# Design review: a minibinder for an alphaproteobacterial outer membrane beta-barrel protein

Target sequence: MFSALLLALPATPVLAGEATGGPRAELRGGVAWSEDHTDPVAGVAAGYDFDLGDHTFLGAEISGEKILAEDTFVELALTARLGTAVSKKGSVFANGGYTFTHHGDGPHVGLGYEHHLGHGGTYISAEYRHVFVDHHETNAITIGIGTFF

Starting binder sequence: GPLERPLRAAEAALAAAERVEAYLDRMPDDSPFVDERDIAQRFVRVARSVLRDLIPALREEIRRRQ

Predicted complex (target, then binder):
């Protein structure tokens, strides 16, 4: 229903590559920041992409990330993502979901890019994510390496 | 068909979520990992609830396509 509306946007670029469907796993790292602190962050994710056709995909993901600083706790997230190929090997995506933290839980949004390396399902990614937890909003930029299998 | 693979993945994920929830529920309150447990319990309970709704929806859609 709302997925059909999103599919009405022009997805006609002949440059678009093949969307990779199915399960995936990813390691990610980068920097996370809030009003008071900037720290390294590392995490892992697993997900499943459903190929919608026209080089477009809808995916589900779980992830755990840890800000690598004193007195931090793991953050866990449930995420949906929607993306489209923009070149033979690259896709852009937007995502949103819910993040569970020591300070409380809240929604998150993000945008990213995924670049496939050859034909084996391996990829690199870059993502910006903003987490809306009252009084503890965080931003992160991460680079990931992952694979479909 | 195209929905069988996602359905099997969702079923496996639900089984895993239920096992993880059982482990977390048995973790004592004096564990050094109690804060991580509390975060994970909220996460897994939502994930399990979503999967319990998703699986019948996938099964129904597969049935409709037959």
């Amino acid at each position: 229903m709302f997925s059909a509306l999103l599919l009405a946007l022009p997805a006609t670029p002949v440059l678009a590559g093949e969307a990779t469907g199915g399960p995936r796993a990813e390691l990610r790292g980068g920097v996370a920041w809030s009003e008071d602190h900037t720290d390294p962050v590392a995490g892992v994710a697993a997900g499943y992409d459903f190929d919608l056709g026209d080089h477009t995909f809808l995916g589900a993901e779980i992830s755990g990330e840890k800000i690598l600083a004193e007195d931090t706790f793991v953050e866990l997230a449930l995420t949906a993502r929607l993306g489209t190929a923009v070149s033979k090997k690259g896709s852009v995506f937007a995502n949103g979901g819910y993040t569970f933290t020591h300070h409380g839980d809240g929604p998150h949004v993000g945008l990213g890019y995924e670049h496939h390396l050859g034909h084996g399902g391996t990829y690199i990614s870059a993502e910006y994510r903003h987490v809306f937890v009252d009084h503890h909003e965080t931003n992160a930029i991460t680079i990931g390496i992952g694979t479909f299998f | 068909g195209p929905l069988e693979r996602p359905l099997r993945a969702a079923e496996a994920a639900l089984a895993a979520a239920e096992r993880v929830e059982a482990y977390l529920d048995r973790m004592p309150d004096d564990s050094p990992f109690v804060d991580e447990r509390d975060i994970a319990q909220r996460f897994v309970r939502v994930a399990r609830s979503v999967l319990r709704d998703l699986i019948p929806a996938l099964r129904e859609e597969i049935r409709r396509r037959q």

The site is a largely hydrophobic patch on the barrel's strands and neighboring loops. Helix 1 of the 66-residue binder lies against target Y48 and F50. Helix 2 covers target I62, L76, A77, L78 and F100, and reaches F73, T101, H102 and D105. All structures and binding outcomes here are computed, and none has been measured.

## I39->M

If you make I39->M, predicted binding drops sharply. In helix 2, I39 nestles among target L76, F100, T101 and H102, whereas the methionine candidate finds no reliable pose. A longer, more flexible chain probably fills this space poorly. The starting design remains the current lead.

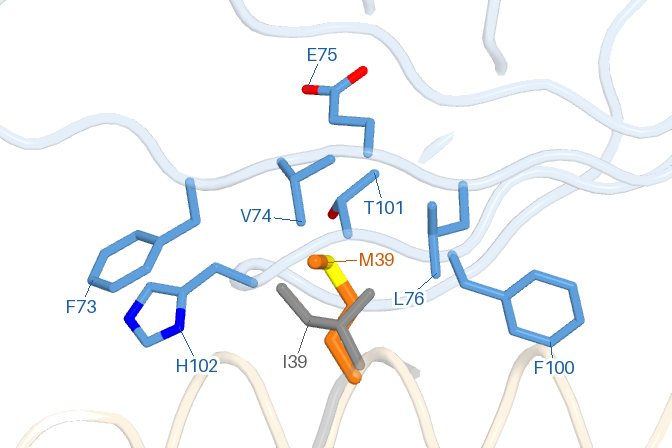
I39->M overlaid on the earlier pose near target L76, F100, T101 and H102, with the old side chain gray, the new one orange and target residues blue. Each close-up shows one of several predicted models, with close polar atoms joined by dashes; only those that persist from model to model count as bonds in the text.

## A9->V

A9->V seems to enhance predicted affinity, and is carried forward. Both side chains rest against target Y48 from helix 1, but valine offers the ring more nonpolar surface, which may explain the gain. Binder R5 also picks up a contact with target P23.

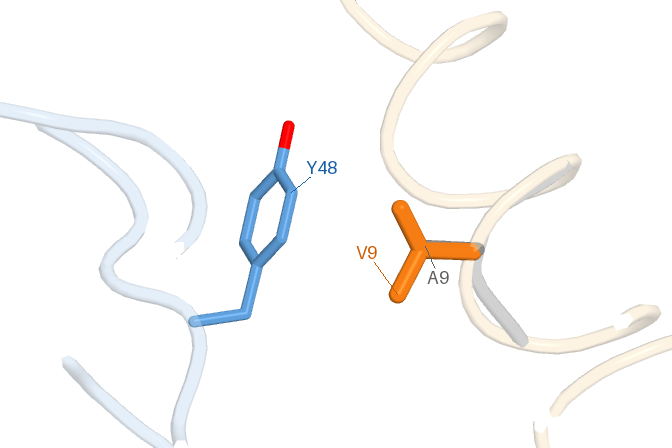
A9->V beside target Y48, with the old binder overlaid on the new pose.

## R5->E/D35->F/V46->F

The computed effect of R5->E/D35->F/V46->F is favorable, and this candidate becomes the current lead. R5 touches target P23 and hydrogen-bonds to the F149 backbone; E5 instead hydrogen-bonds to Y48 and lies against Y48 and F50. F35 keeps the aspartate's partners, target F73 and H102, while offering them an aromatic ring. F46 retains target L78 and F100 and extends to Y98.

The pose shifts: binder V9 gains target F50, P6 loses Y48, and A47 eases away from L78. Broader aromatic packing is a plausible benefit, but no one mutation can take the credit.

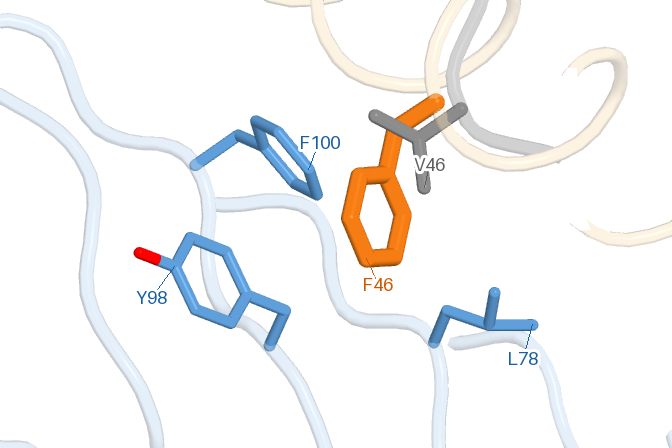
V46->F among target L78, Y98 and F100.

## A40->G

Carrying A40->G, the binder is predicted to hold the target about as well as the current lead, which stays. Alanine and glycine both only graze target L76, so although the pose moves, the methyl group appears to add little.

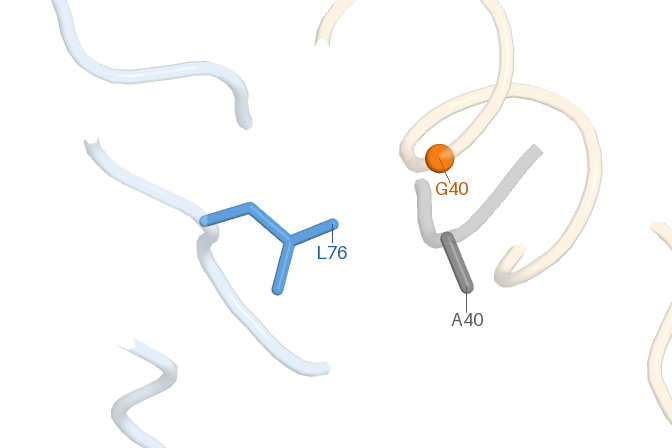
A40->G next to target L76.

## A40->W

The predicted binding call for A40->W is a large loss. Tryptophan turns the marginal contact with target L76 into real packing, yet the candidate is rejected. Since glycine is tolerated, the likely problem is bulk that disturbs how the rest of helix 2 sits.

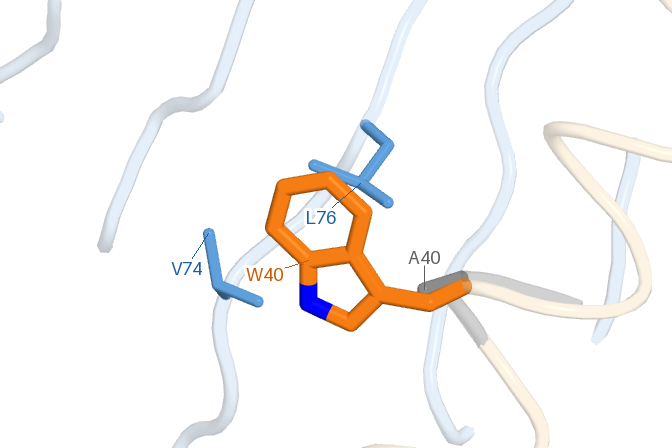
A40->W near target V74 and L76.

## R42->K/F43->I/A57->E

The R42->K/F43->I/A57->E change seems to hurt badly in the model, leaving no dependable pose. In the current lead, R42 lies against target F100, hydrogen-bonds to the T101 backbone and forms a salt bridge with D105. F43 spans target I62, L76, A77, L78 and F100, while A57 has no stable contact. Lysine keeps the charge but offers fewer hydrogen-bonding options, and isoleucine lacks the broad ring. Either could be responsible, and the mutations cannot be separated here.

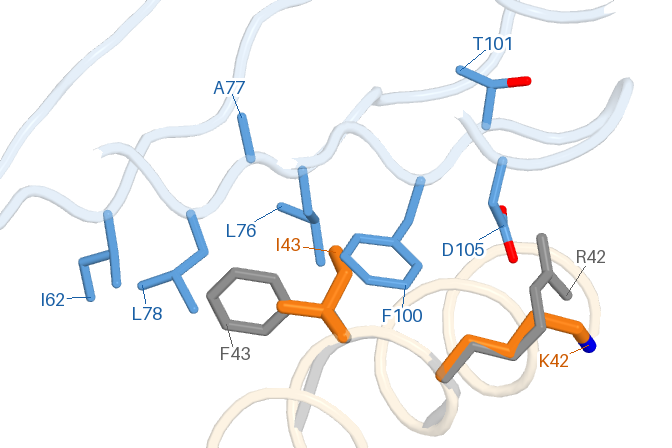
F43->I and R42->K overlaid on the earlier pose near target L76, L78, F100, T101 and D105.

## E5->D

If you make E5->D, predicted binding goes down. Glutamate hydrogen-bonds to target Y48 and rests on Y48 and F50; aspartate merely brushes F50, in a shifted pose. The charge is unchanged, so the missing methylene probably costs the necessary reach. E5 stays.

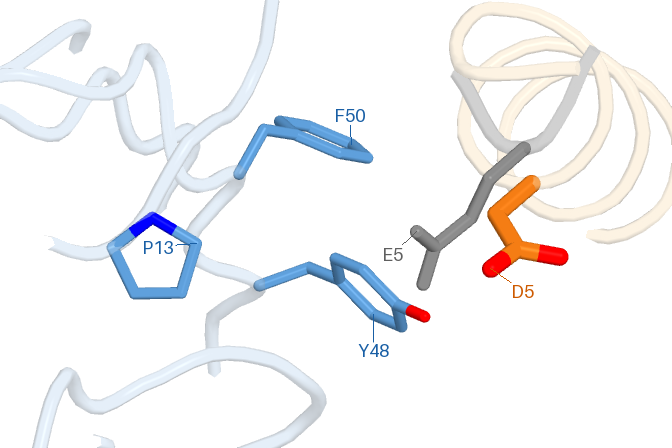
E5->D near target P13, Y48 and F50.

## F43->L/A57->S/E61->K

F43->L/A57->S/E61->K seems to diminish predicted affinity greatly, and no convincing pose emerges. Binder A57 and E61 have no lasting target contacts, so suspicion falls on leucine failing to cover the patch under F43. Indirect effects of the other two mutations remain possible.

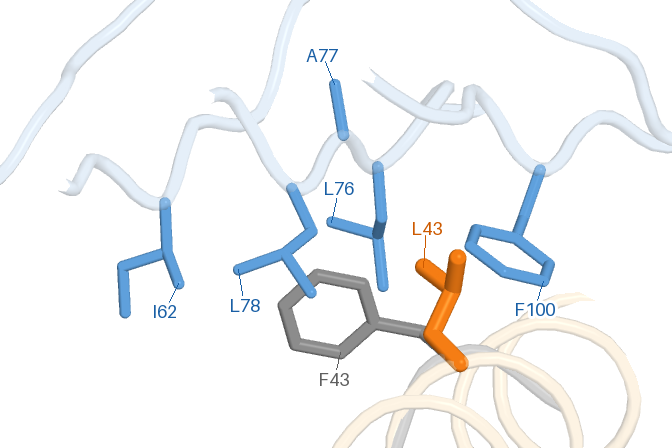
F43->L overlaid on the earlier pose by target I62, L76, A77, L78 and F100.

## Y23->F

The modelled effect of Y23->F is favorable, making this candidate the current lead. Neither residue, in helix 1, contacts the target consistently, so contacts do not explain the gain. The pose shifts, and removing the hydroxyl may alter packing within the binder.

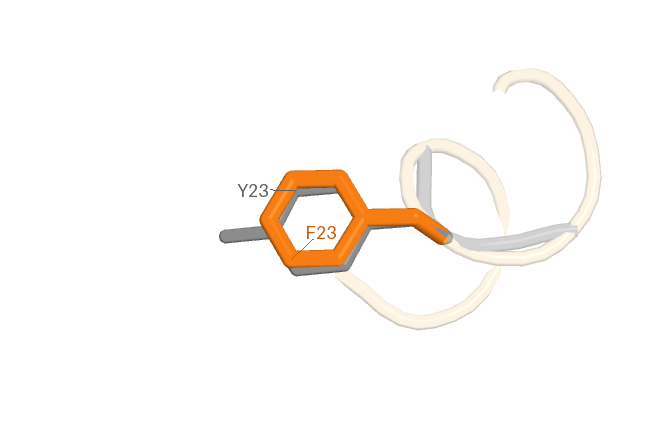
Y23->F with the old binder overlaid on the new pose and no target residue close enough to draw.

## I39->V/A40->L/R42->K

Carrying I39->V/A40->L/R42->K, the binder is expected to interact far more weakly than the current lead, and it has no reliable pose. Valine shortens the side chain wedged between target L76 and F100, leucine adds bulk beside L76, and lysine may weaken the links to T101 and D105. Any of the three could contribute.

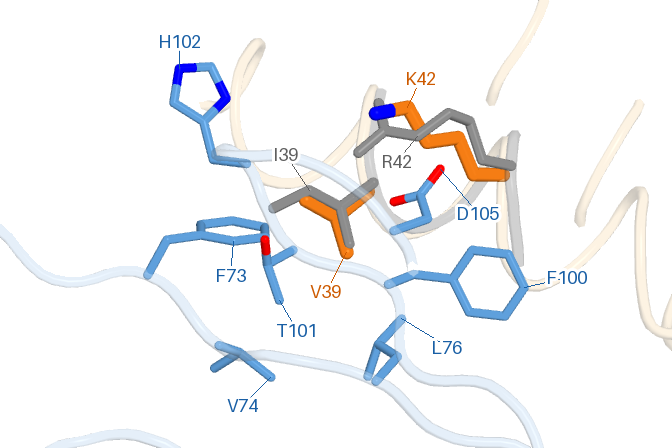
I39->V and R42->K near target L76, F100, T101, H102 and D105.

## I39->L

The predicted call for I39->L is a large loss. Leucine keeps target L76, F100 and T101, but trades H102 for V74. With size and hydrophobicity essentially unchanged, this result and the methionine one suggest that isoleucine's branching shape matters.

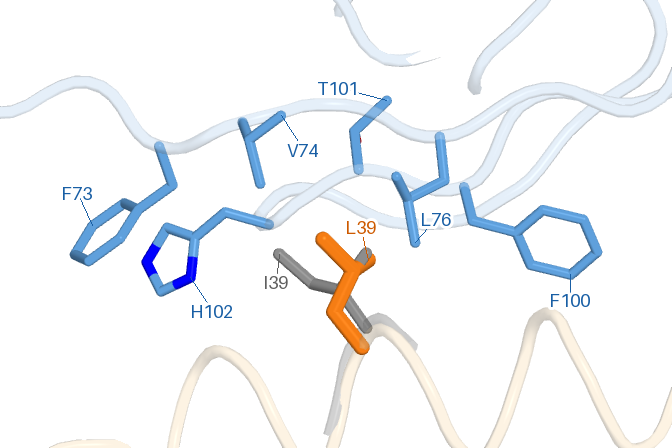
I39->L among target V74, L76, F100, T101 and H102.

## F43->K

The F43->K change seems to hurt predicted binding severely, with no settled pose. It removes the ring covering target I62, L76, A77, L78 and F100, and presumably asks a charge to sit on that nonpolar surface. Made alone, it shows that position 43 is sensitive in its own right.

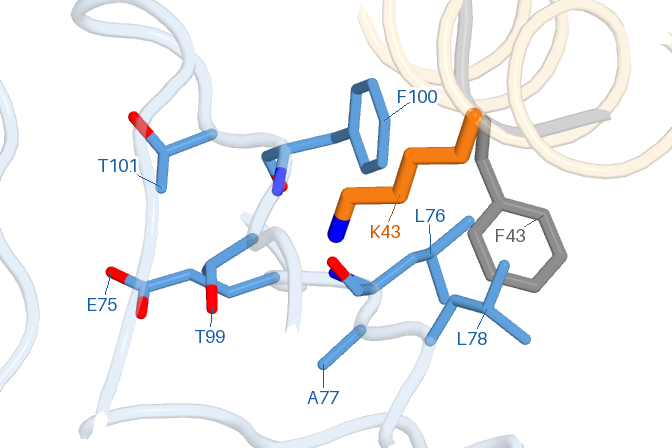
F43->K overlaid on the earlier pose near target L76, A77, L78 and F100.

## E36->R

If you make E36->R, computed binding falls steeply and the model cannot place the binder with confidence. E36 only skims target F73 and V74 in the current lead, so its contacts do not account for a loss this large.

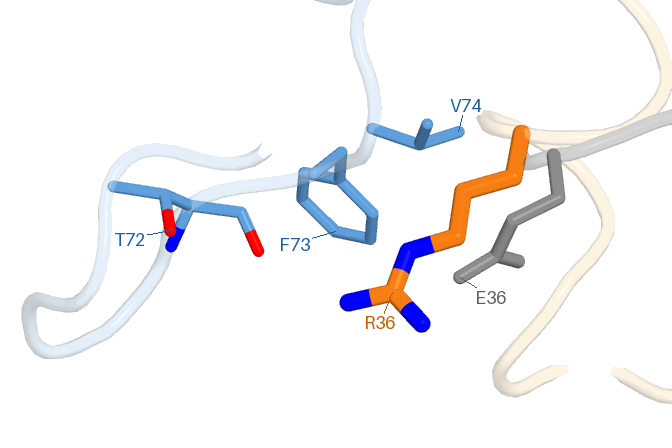
E36->R overlaid on the earlier pose near target T72, F73 and V74.

## A40->N/R42->Y/F43->Y

A40->N/R42->Y/F43->Y seems to reduce predicted affinity drastically, without a credible pose. Asparagine puts a polar group by target L76, Y42 cannot form the salt bridge to D105, and Y43 brings a hydroxyl to the hydrophobic patch. Each is a plausible cost, but none is isolated.

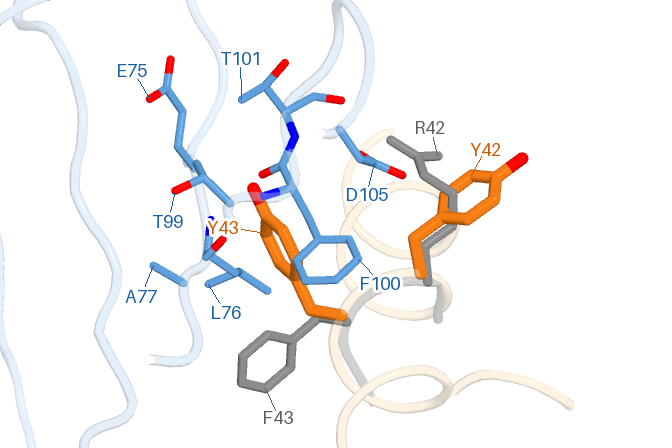
F43->Y and R42->Y overlaid on the earlier pose near target L76, A77, F100, T101 and D105.

## A47->G

The predicted effect of A47->G is roughly neutral, and the current lead keeps its alanine. Both residues make only glancing contact with target L78, so there is apparently little to lose.

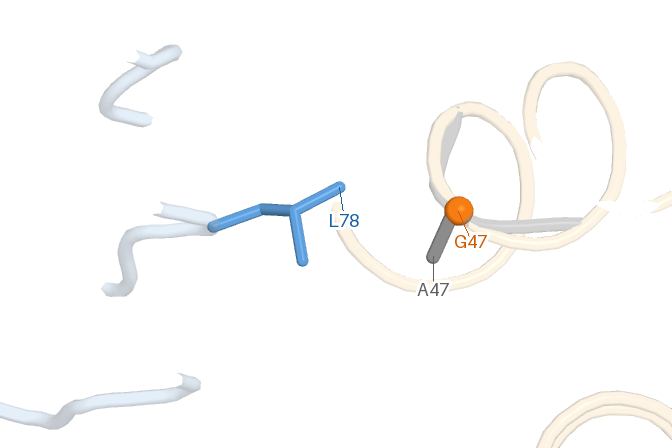
A47->G beside target L78, with the old binder overlaid on the new pose.

## E36->V

Carrying E36->V, the binder is modelled as much weaker than the current lead and lacks a dependable pose. A nonpolar residue might seem suited to nearby target F73 and V74, yet valine fares as badly as arginine. Both remove a negative charge, so the carboxylate may have a role that glutamate's slight contacts do not reveal.

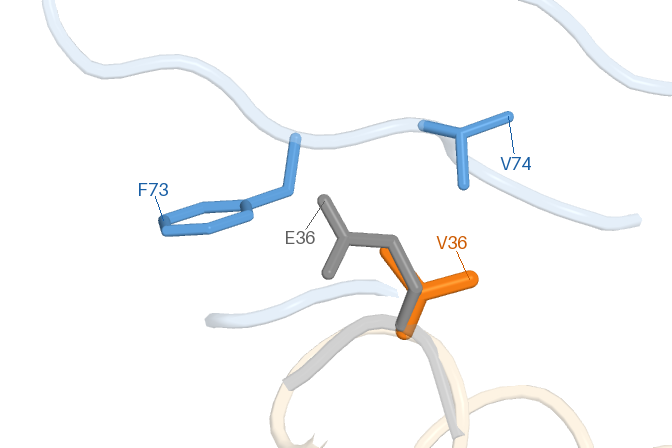
E36->V overlaid on the earlier pose near target F73 and V74.

## I39->R

The computed call for I39->R is a large loss, with no trustworthy pose. A long, charged chain replaces the compact one among target L76, F100, T101 and H102. As with methionine and leucine, poor shape is a likely cause, here compounded by charge.

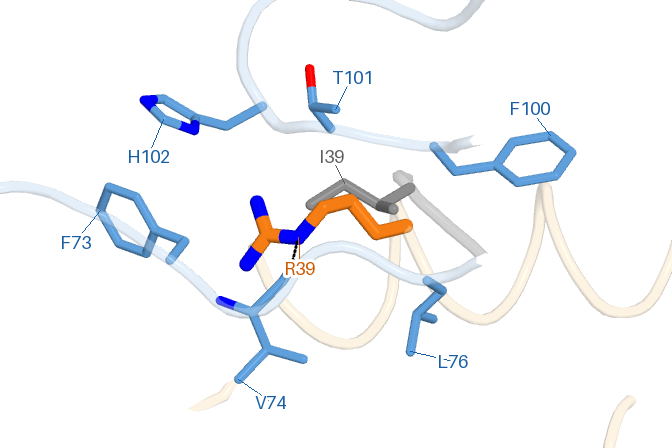
I39->R near target L76, F100, T101 and H102.

## The resulting design

The best design carries R5->E/A9->V/Y23->F/D35->F/V46->F. It is predicted to bind far better than the starting binder, with a confidently modelled interface.

Final binder sequence: GPLEEPLRVAEAALAAAERVEAFLDRMPDDSPFVFERDIAQRFVRFARSVLRDLIPALREEIRRRQ

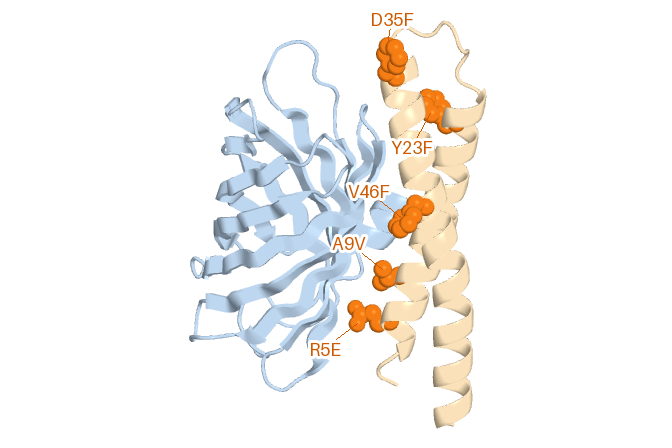
The final complex, with the target pale blue, the binder pale orange and side chains that differ from the start as orange spheres.

## What this target wants

The predictions favor a closely fitted hydrophobic center on binder helix 2: isoleucine at 39, among target L76, F100, T101 and H102, and phenylalanine at 43, across I62, L76, A77, L78 and F100. Beside them, R42 links to target T101 and D105 and is worth keeping, although it is never mutated alone. F35 against target F73 and H102, and F46 against L78, Y98 and F100, extend the aromatic surface, but their benefit is seen only together with E5.

On helix 1, the predictions favor glutamate at 5, long enough to hydrogen-bond to target Y48, and valine at 9 against Y48 and F50, with P6 also resting on F50. Phenylalanine is preferred at 23, away from the interface.

Positions 40 and 47 tolerate alanine or glycine. The models argue against bulk at 40, positive charge at 39 or 43, even conservative swaps of I39, and replacing E36, however peripheral it looks.